Side-chain swaps in a minibinder against UreE

The target is the urease accessory protein UreE from Planococcus.

Target sequence: MIIEEVIMNVEDMDKSEIDKRHIEKVYLESAYLVKRIQRVKTDHGNELGIRLKQARDLVAGDVLFMDDKNMIVVDVLSDDLIVISPRTIEEMGNIAHQLGNRHLPAQFEGNDMLVQYDYLVVALLEELGIPFRREDRKVKKAFRHIGHSHE

Starting minibinder: SNSPYALIESMMERLVELSPKTLKERLKQKGITLEEFKQALKQYYEDYKAEKEAEGDEESEEELEEMEDIYDWFMSVIEDAKEEEAKERAQ

Co-folded model of the target and the binder:
Amino acid sequence: MIIEEVIMNVEDMDKSEIDKRHIEKVYLESAYLVKRIQRVKTDHGNELGIRLKQARDLVAGDVLFMDDKNMIVVDVLSDDLIVISPRTIEEMGNIAHQLGNRHLPAQFEGNDMLVQYDYLVVALLEELGIPFRREDRKVKKAFRHIGHSHE
Amino acid sequence: SNSPYALIESMMERLVELSPKTLKERLKQKGITLEEFKQALKQYYEDYKAEKEAEGDEESEEELEEMEDIYDWFMSVIEDAKEEEAKERAQ
């Protein structure tokens, strides 16, 4: 089966529409969400080819296939993250500037900055005295380098 | 051309039809081993990558990203085919 487009996202579906269907998952590492062309297997062992016609990333919850009884949905494996919790705007500005200068991709949730685990980032945060924790977490979107995000 | 590159390009154009079975059949017809073909594919990708990096523009970067994805798909089929051959010999 070849998937040329994403149908919709489960976040945009009524729960009743989801619940009446059997859910088959494609589990991807977050780094693979940017791959518009890839060979994948579902958790049922079914092989799929993804070849998206549109220039877009996959997102957690994307529906690849749907009929009356079944749907195939993208799910994302956990990343090993650093969750940075600056106490002040000055601390956030400092760490975001330094990590941005190193071209490290980041995501933001409220007052937290999320980056993938890197022992050099931990060392920097300890030196600066900025609160952080290491956490396994499923992200919804890929971490992209800044240049690719501004297409 | 009669080189492995022409065969590689033909198969890449029909990537969705590529399977371990169809790959092994085509390579047998050409007298090429899976390992020889794997090495040719790696060289093809490195040559393609070098060409696109030398061009350096945005279109070439997009083409290289797409080719990397196609290369990864193709390599996964080759590895499955090699695994199937290993299982057959173990029987």

Every structure and binding outcome here is a computed prediction, with no experimental measurement behind it.

The first variant is D80M. In the starting design, our first parent, D80 sits on binder helix 4 and forms a salt bridge with target R39, close to the like-charged target E47. The variant is predicted to lose a great deal of affinity, and it has no reliable placement on UreE. The salt bridge probably matters more than any repulsion from E47, and the parent keeps D80.

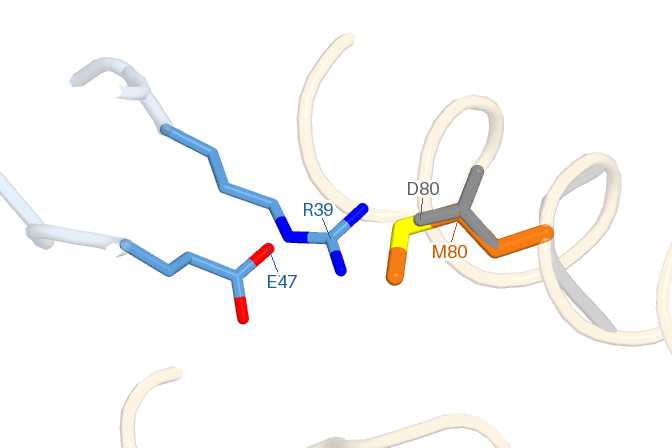
D80M laid onto the parent's pose, with the old side chain in gray, the new one in orange and target R39 and E47 in blue. Each close-up shows one of several predicted models, with close polar atoms joined by dashes; the discussion ignores those that don't recur across predictions.

L15V shortens a binder loop residue that only grazes target I37 and R51. On this prediction, the swap would make binding stronger. Valine is just as peripheral, but binder E13 gains a backbone hydrogen bond to target R51, binder V16 settles against that arginine, and binder E62 meets target H150. The benefit may come from how the loop positions its neighbors. This variant becomes the parent.

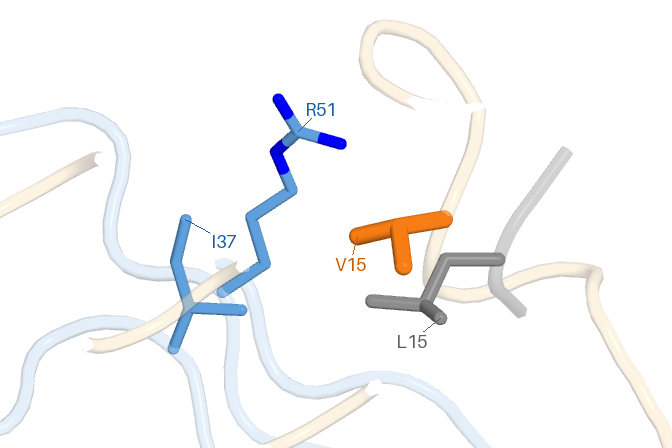
L15V beside target I37 and R51.

S76W replaces a helix 4 serine that lies against target R39 and hydrogen bonds with it, partly through the backbone. The change hurts predicted binding badly. Tryptophan still touches R39, but the hydrogen bonds are gone, which suggests that bulk cannot stand in for a small polar group here. The serine stays.

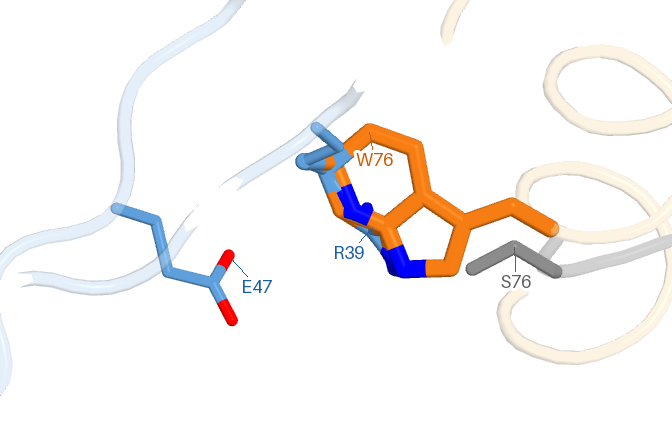
S76W with target R39 and E47.

W73Q changes the helix 4 residue that spreads across target I37, Q38, R39 and G49. It leaves the modelled hold on UreE looser than the parent's. Glutamine keeps the Q38 contact and hydrogen bonds to the R39 backbone, while binder V16 shifts from target I2 and R51 toward I37, Q38 and R39, and binder E13 loses its bond to R51. A broad ring seems to cover these strands better, and the swap is dropped.

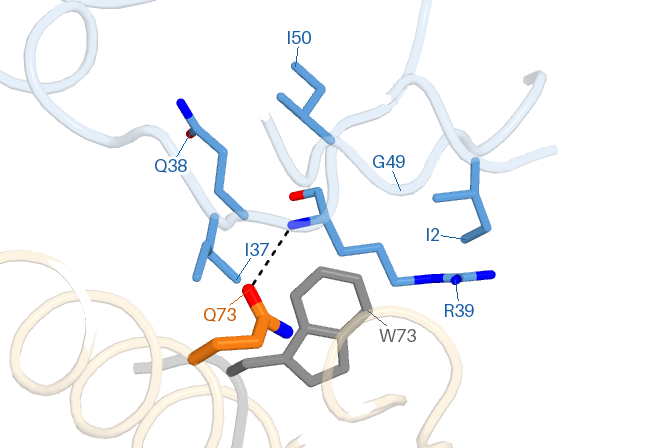
W73Q among target I2, I37, Q38, R39 and G49.

V15I/E65N pairs two swaps. Binder V15 brushes target I37 and R51, while E65 on helix 4 makes a salt bridge with target R144 and hydrogen bonds to target H148 and H150. The variant is expected to gain affinity. I15 only skims I37, N65 has no lasting partner, and the binder's E13 and E62 lose their links to target R51 and H150. These contacts do not explain the gain, and neither swap can be credited alone. Both pass into the new parent.

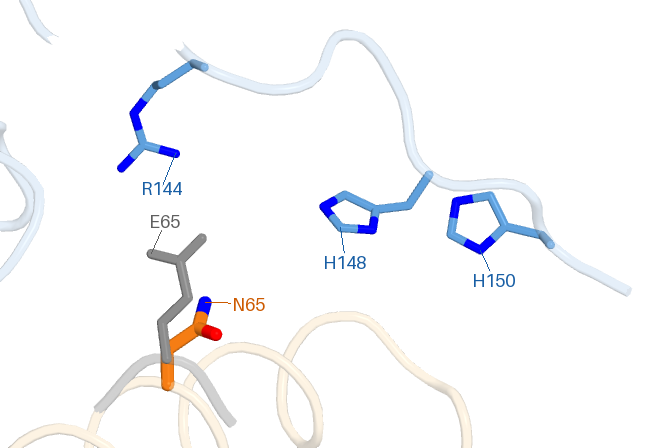
The E65N swap with target R144, H148 and H150.

P20Y alters a helix 2 proline that lightly touches target R39. By this prediction, binding would be about the same. Tyrosine finds no steady contact, so the position probably lies outside the working interface. The parent keeps its proline.

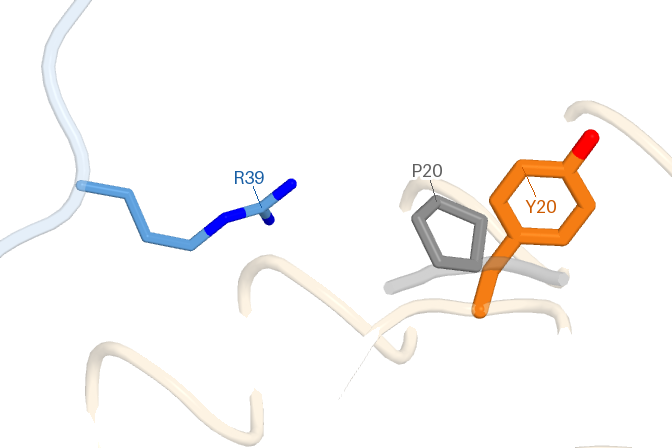
P20Y near target R39.

W73Y puts a different ring where the binder's tryptophan covers target I37, Q38, R39 and G49. The change helps predicted binding. Tyrosine gives up I37 but keeps the rest, while binder M12 and E13 gain backbone hydrogen bonds to target R51 and binder V16 reaches target G49. A smaller aromatic may preserve the flat contact while letting the nearby loop settle closer. Y73 joins the parent.

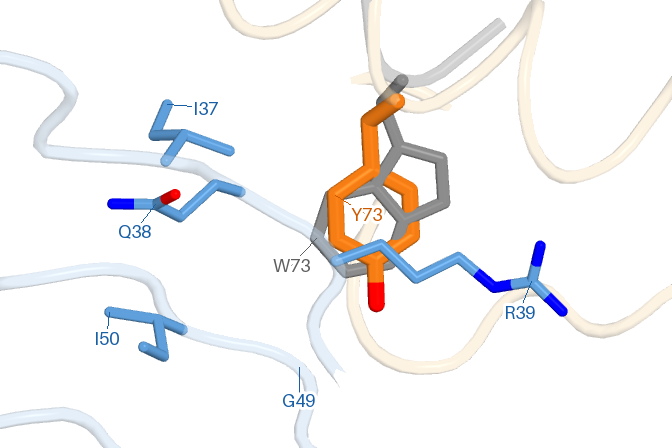
W73Y against target I37, Q38, R39 and G49.

E66W replaces a helix 4 glutamate that rests on target I37 and forms a salt bridge with target R51. It leaves the computed hold far looser, with no convincing bound arrangement. Losing the charge pair, crowding the site with a large ring, or both could be responsible. E66 is retained.

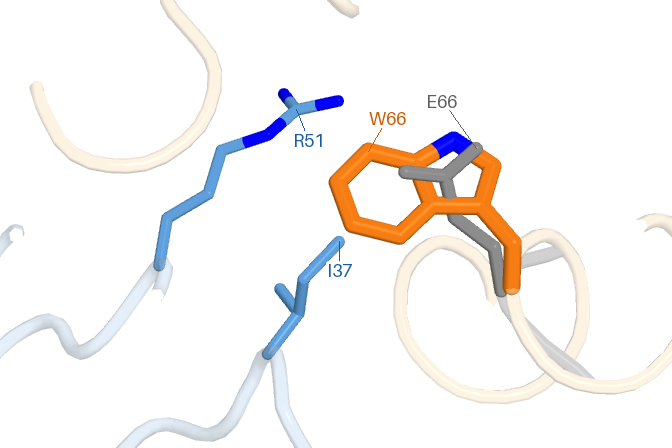
E66W laid onto the parent's pose, with target I37 and R51.

D69E lengthens a helix 4 aspartate that lies against target K35 and I37, pairs with the charge of K35 and hydrogen bonds to the target backbone at R36 and I37. The variant is predicted to keep roughly the parent's affinity. Glutamate preserves the packing and backbone bonds without the salt bridge, hinting that those are the more important jobs here. The parent is unchanged.

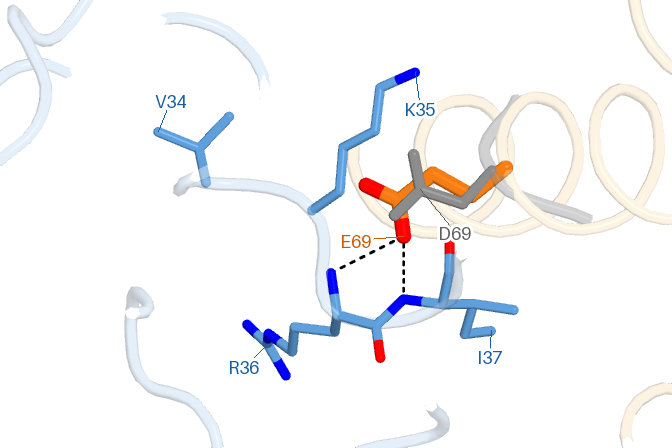
D69E with target K35, R36 and I37.

E17Q/D69V changes that same aspartate along with binder E17, a loop residue at the fringe of target I2. On this prediction, the pair would make binding much weaker, and no dependable complex emerges. Valine's side chain can neither hydrogen bond to the target backbone nor pair with K35, making it the likelier cause, though E17Q is not tested alone. Neither swap is kept.

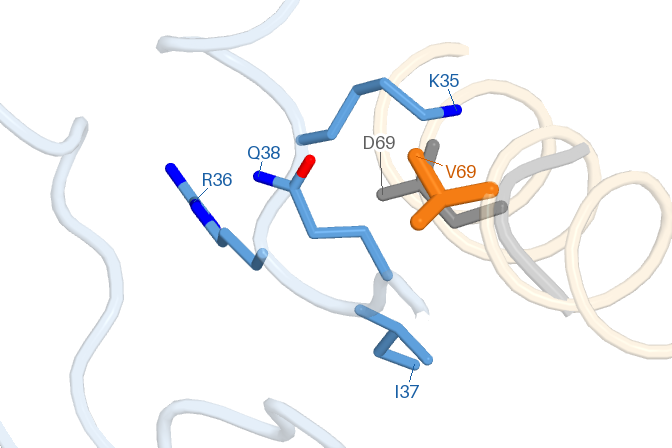
D69V laid onto the parent's pose, with target K35, R36, I37 and Q38.

V16A trims the binder loop valine that nestles against target I2, G49 and R51. The change hurts modelled binding. Alanine still reaches I2 and G49 but not R51. Binder E17 moves against I2, and binder D69 loses its bond to the backbone of target R36. A lone methyl group probably fills this patch too poorly, so V16 stays.

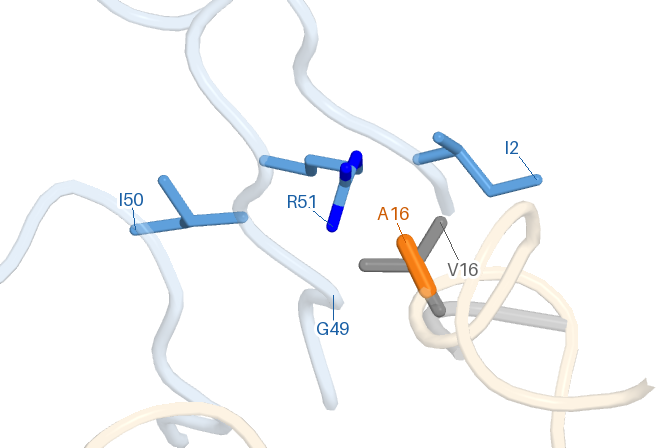
V16A with target I2, G49, I50 and R51.

G56M/V77Q alters a binder loop glycine that just reaches target E151 and a helix 4 valine that leans on target R39. The pair leaves the predicted hold far looser, and the binder cannot be placed with confidence. Glutamine may spoil a nonpolar contact with the arginine's stem, or the loop may need glycine's flexibility. The effects cannot be separated, and both swaps are dropped.

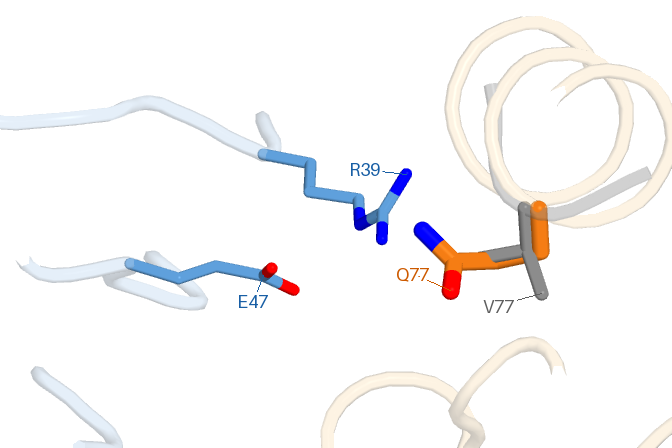
V77Q laid onto the parent's pose, with target R39 and E47.

E58H changes a helix 4 glutamate that sits against target S149. The variant is expected to have about the same affinity as the parent. Histidine makes no persistent contact, suggesting that the touch on this target loop adds little. The parent keeps E58.

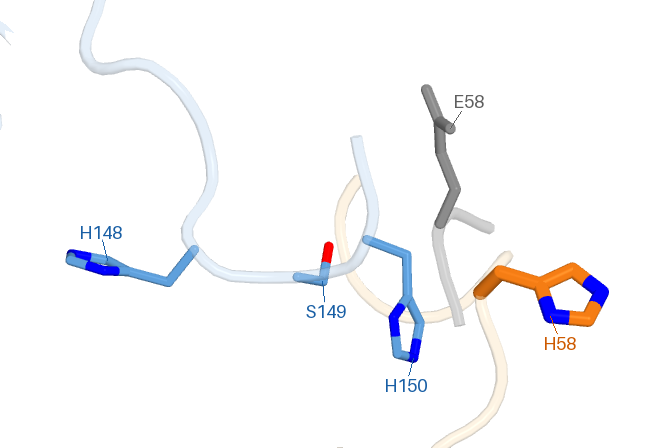
E58H near target H148, S149 and H150.

M11L/V16A combines a swap on binder helix 1, where M11 has no steady target partner, with trimming the valine that meets target I2, G49 and R51. The prediction is that this would make binding weaker. L11 also stays clear of the target, and A16 holds only G49. Again binder E17 picks up I2 and binder D69 loses its bond to target R36. The resemblance to V16A alone points to the alanine, and the parent stands.

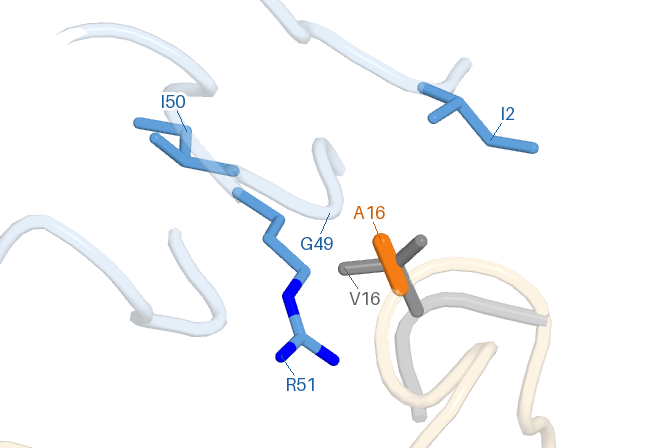
The V16A swap of M11L/V16A, with target I2, G49, I50 and R51.

Y73D puts aspartate in place of the binder tyrosine that covers target Q38, R39 and G49. The change severely hurts predicted binding and leaves no trustworthy docking arrangement. Even with an arginine nearby, a short acid apparently cannot replace the ring, which fits the earlier result with glutamine. Y73 remains.

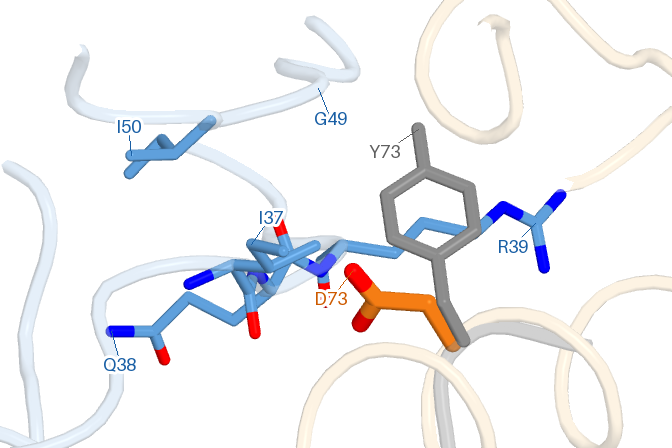
Y73D laid onto the parent's pose, with target I37, Q38, R39 and G49.

I15V/V16A shortens neighboring binder loop residues: I15 grazes target I37 and R51, and V16 contacts target I2, G49 and R51. The pair leaves the modelled hold looser. V15 stays peripheral, A16 keeps only G49, binder E17 meets I2, and binder M12 loses its backbone bond to R51. Alanine is again the likely cause, and neither swap is carried forward.

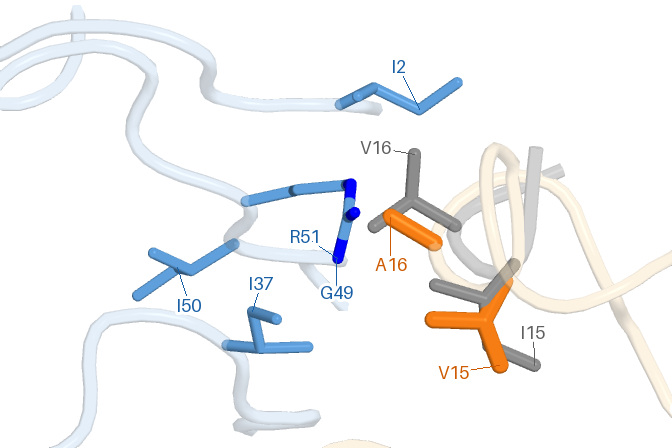
I15V/V16A with target I2, I37, G49 and R51.

S76W is tried on the current parent, where the binder's serine still hydrogen bonds with target R39. The variant is predicted to lose much of its affinity, this time without a credible bound position. As before, a bulky ring seems unable to do the serine's close polar work, and the swap is discarded.

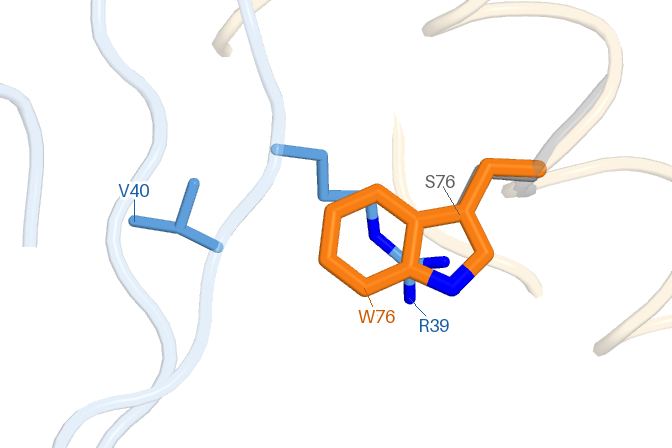
S76W laid onto the parent's pose, with target R39 and V40.

The best design overall carries L15I/E65N/W73Y relative to the start. It is predicted to bind far better than the starting design, and its interface is modelled with confidence.

Final minibinder: SNSPYALIESMMERIVELSPKTLKERLKQKGITLEEFKQALKQYYEDYKAEKEAEGDEESEEELNEMEDIYDYFMSVIEDAKEEEAKERAQ

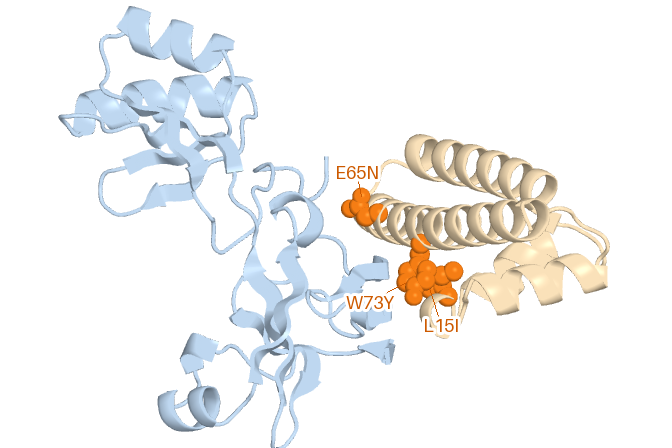
The final complex, with UreE in pale blue, the binder in pale orange and the side chains that differ from the start as orange spheres.

The predictions favor a binder that lays helix 4 across the UreE strands bearing I37 to R39 and G49 to R51. At the center, binder position 73 needs an aromatic ring, with tyrosine preferred to tryptophan. Around it, acids face the target's positive charges: binder E66 pairs with target R51, D80 with target R39, and D69 and D72 with target K35. Position 69 accepts either acid, probably because both reach the target backbone. Small, polar S76 and nonpolar V77 on the binder also engage target R39, and binder I70 rests on target I37, although I70 and D72 are never varied and V77 changes only in a pair.

The binder's loop supplies the other part of the grip. Here the predictions favor valine over alanine at 16, backbone hydrogen bonds from M12 and E13 to target R51, and possibly a beta-branched residue at 15. Binder positions 20 and 58 tolerate the swaps tried, and contacts with the target loop from H148 to H150 look dispensable. The changes to avoid are replacing the acids at 66, 80 and probably 69 with nonpolar groups, putting a bulky ring at 76, shrinking V16, and giving up the ring at 73.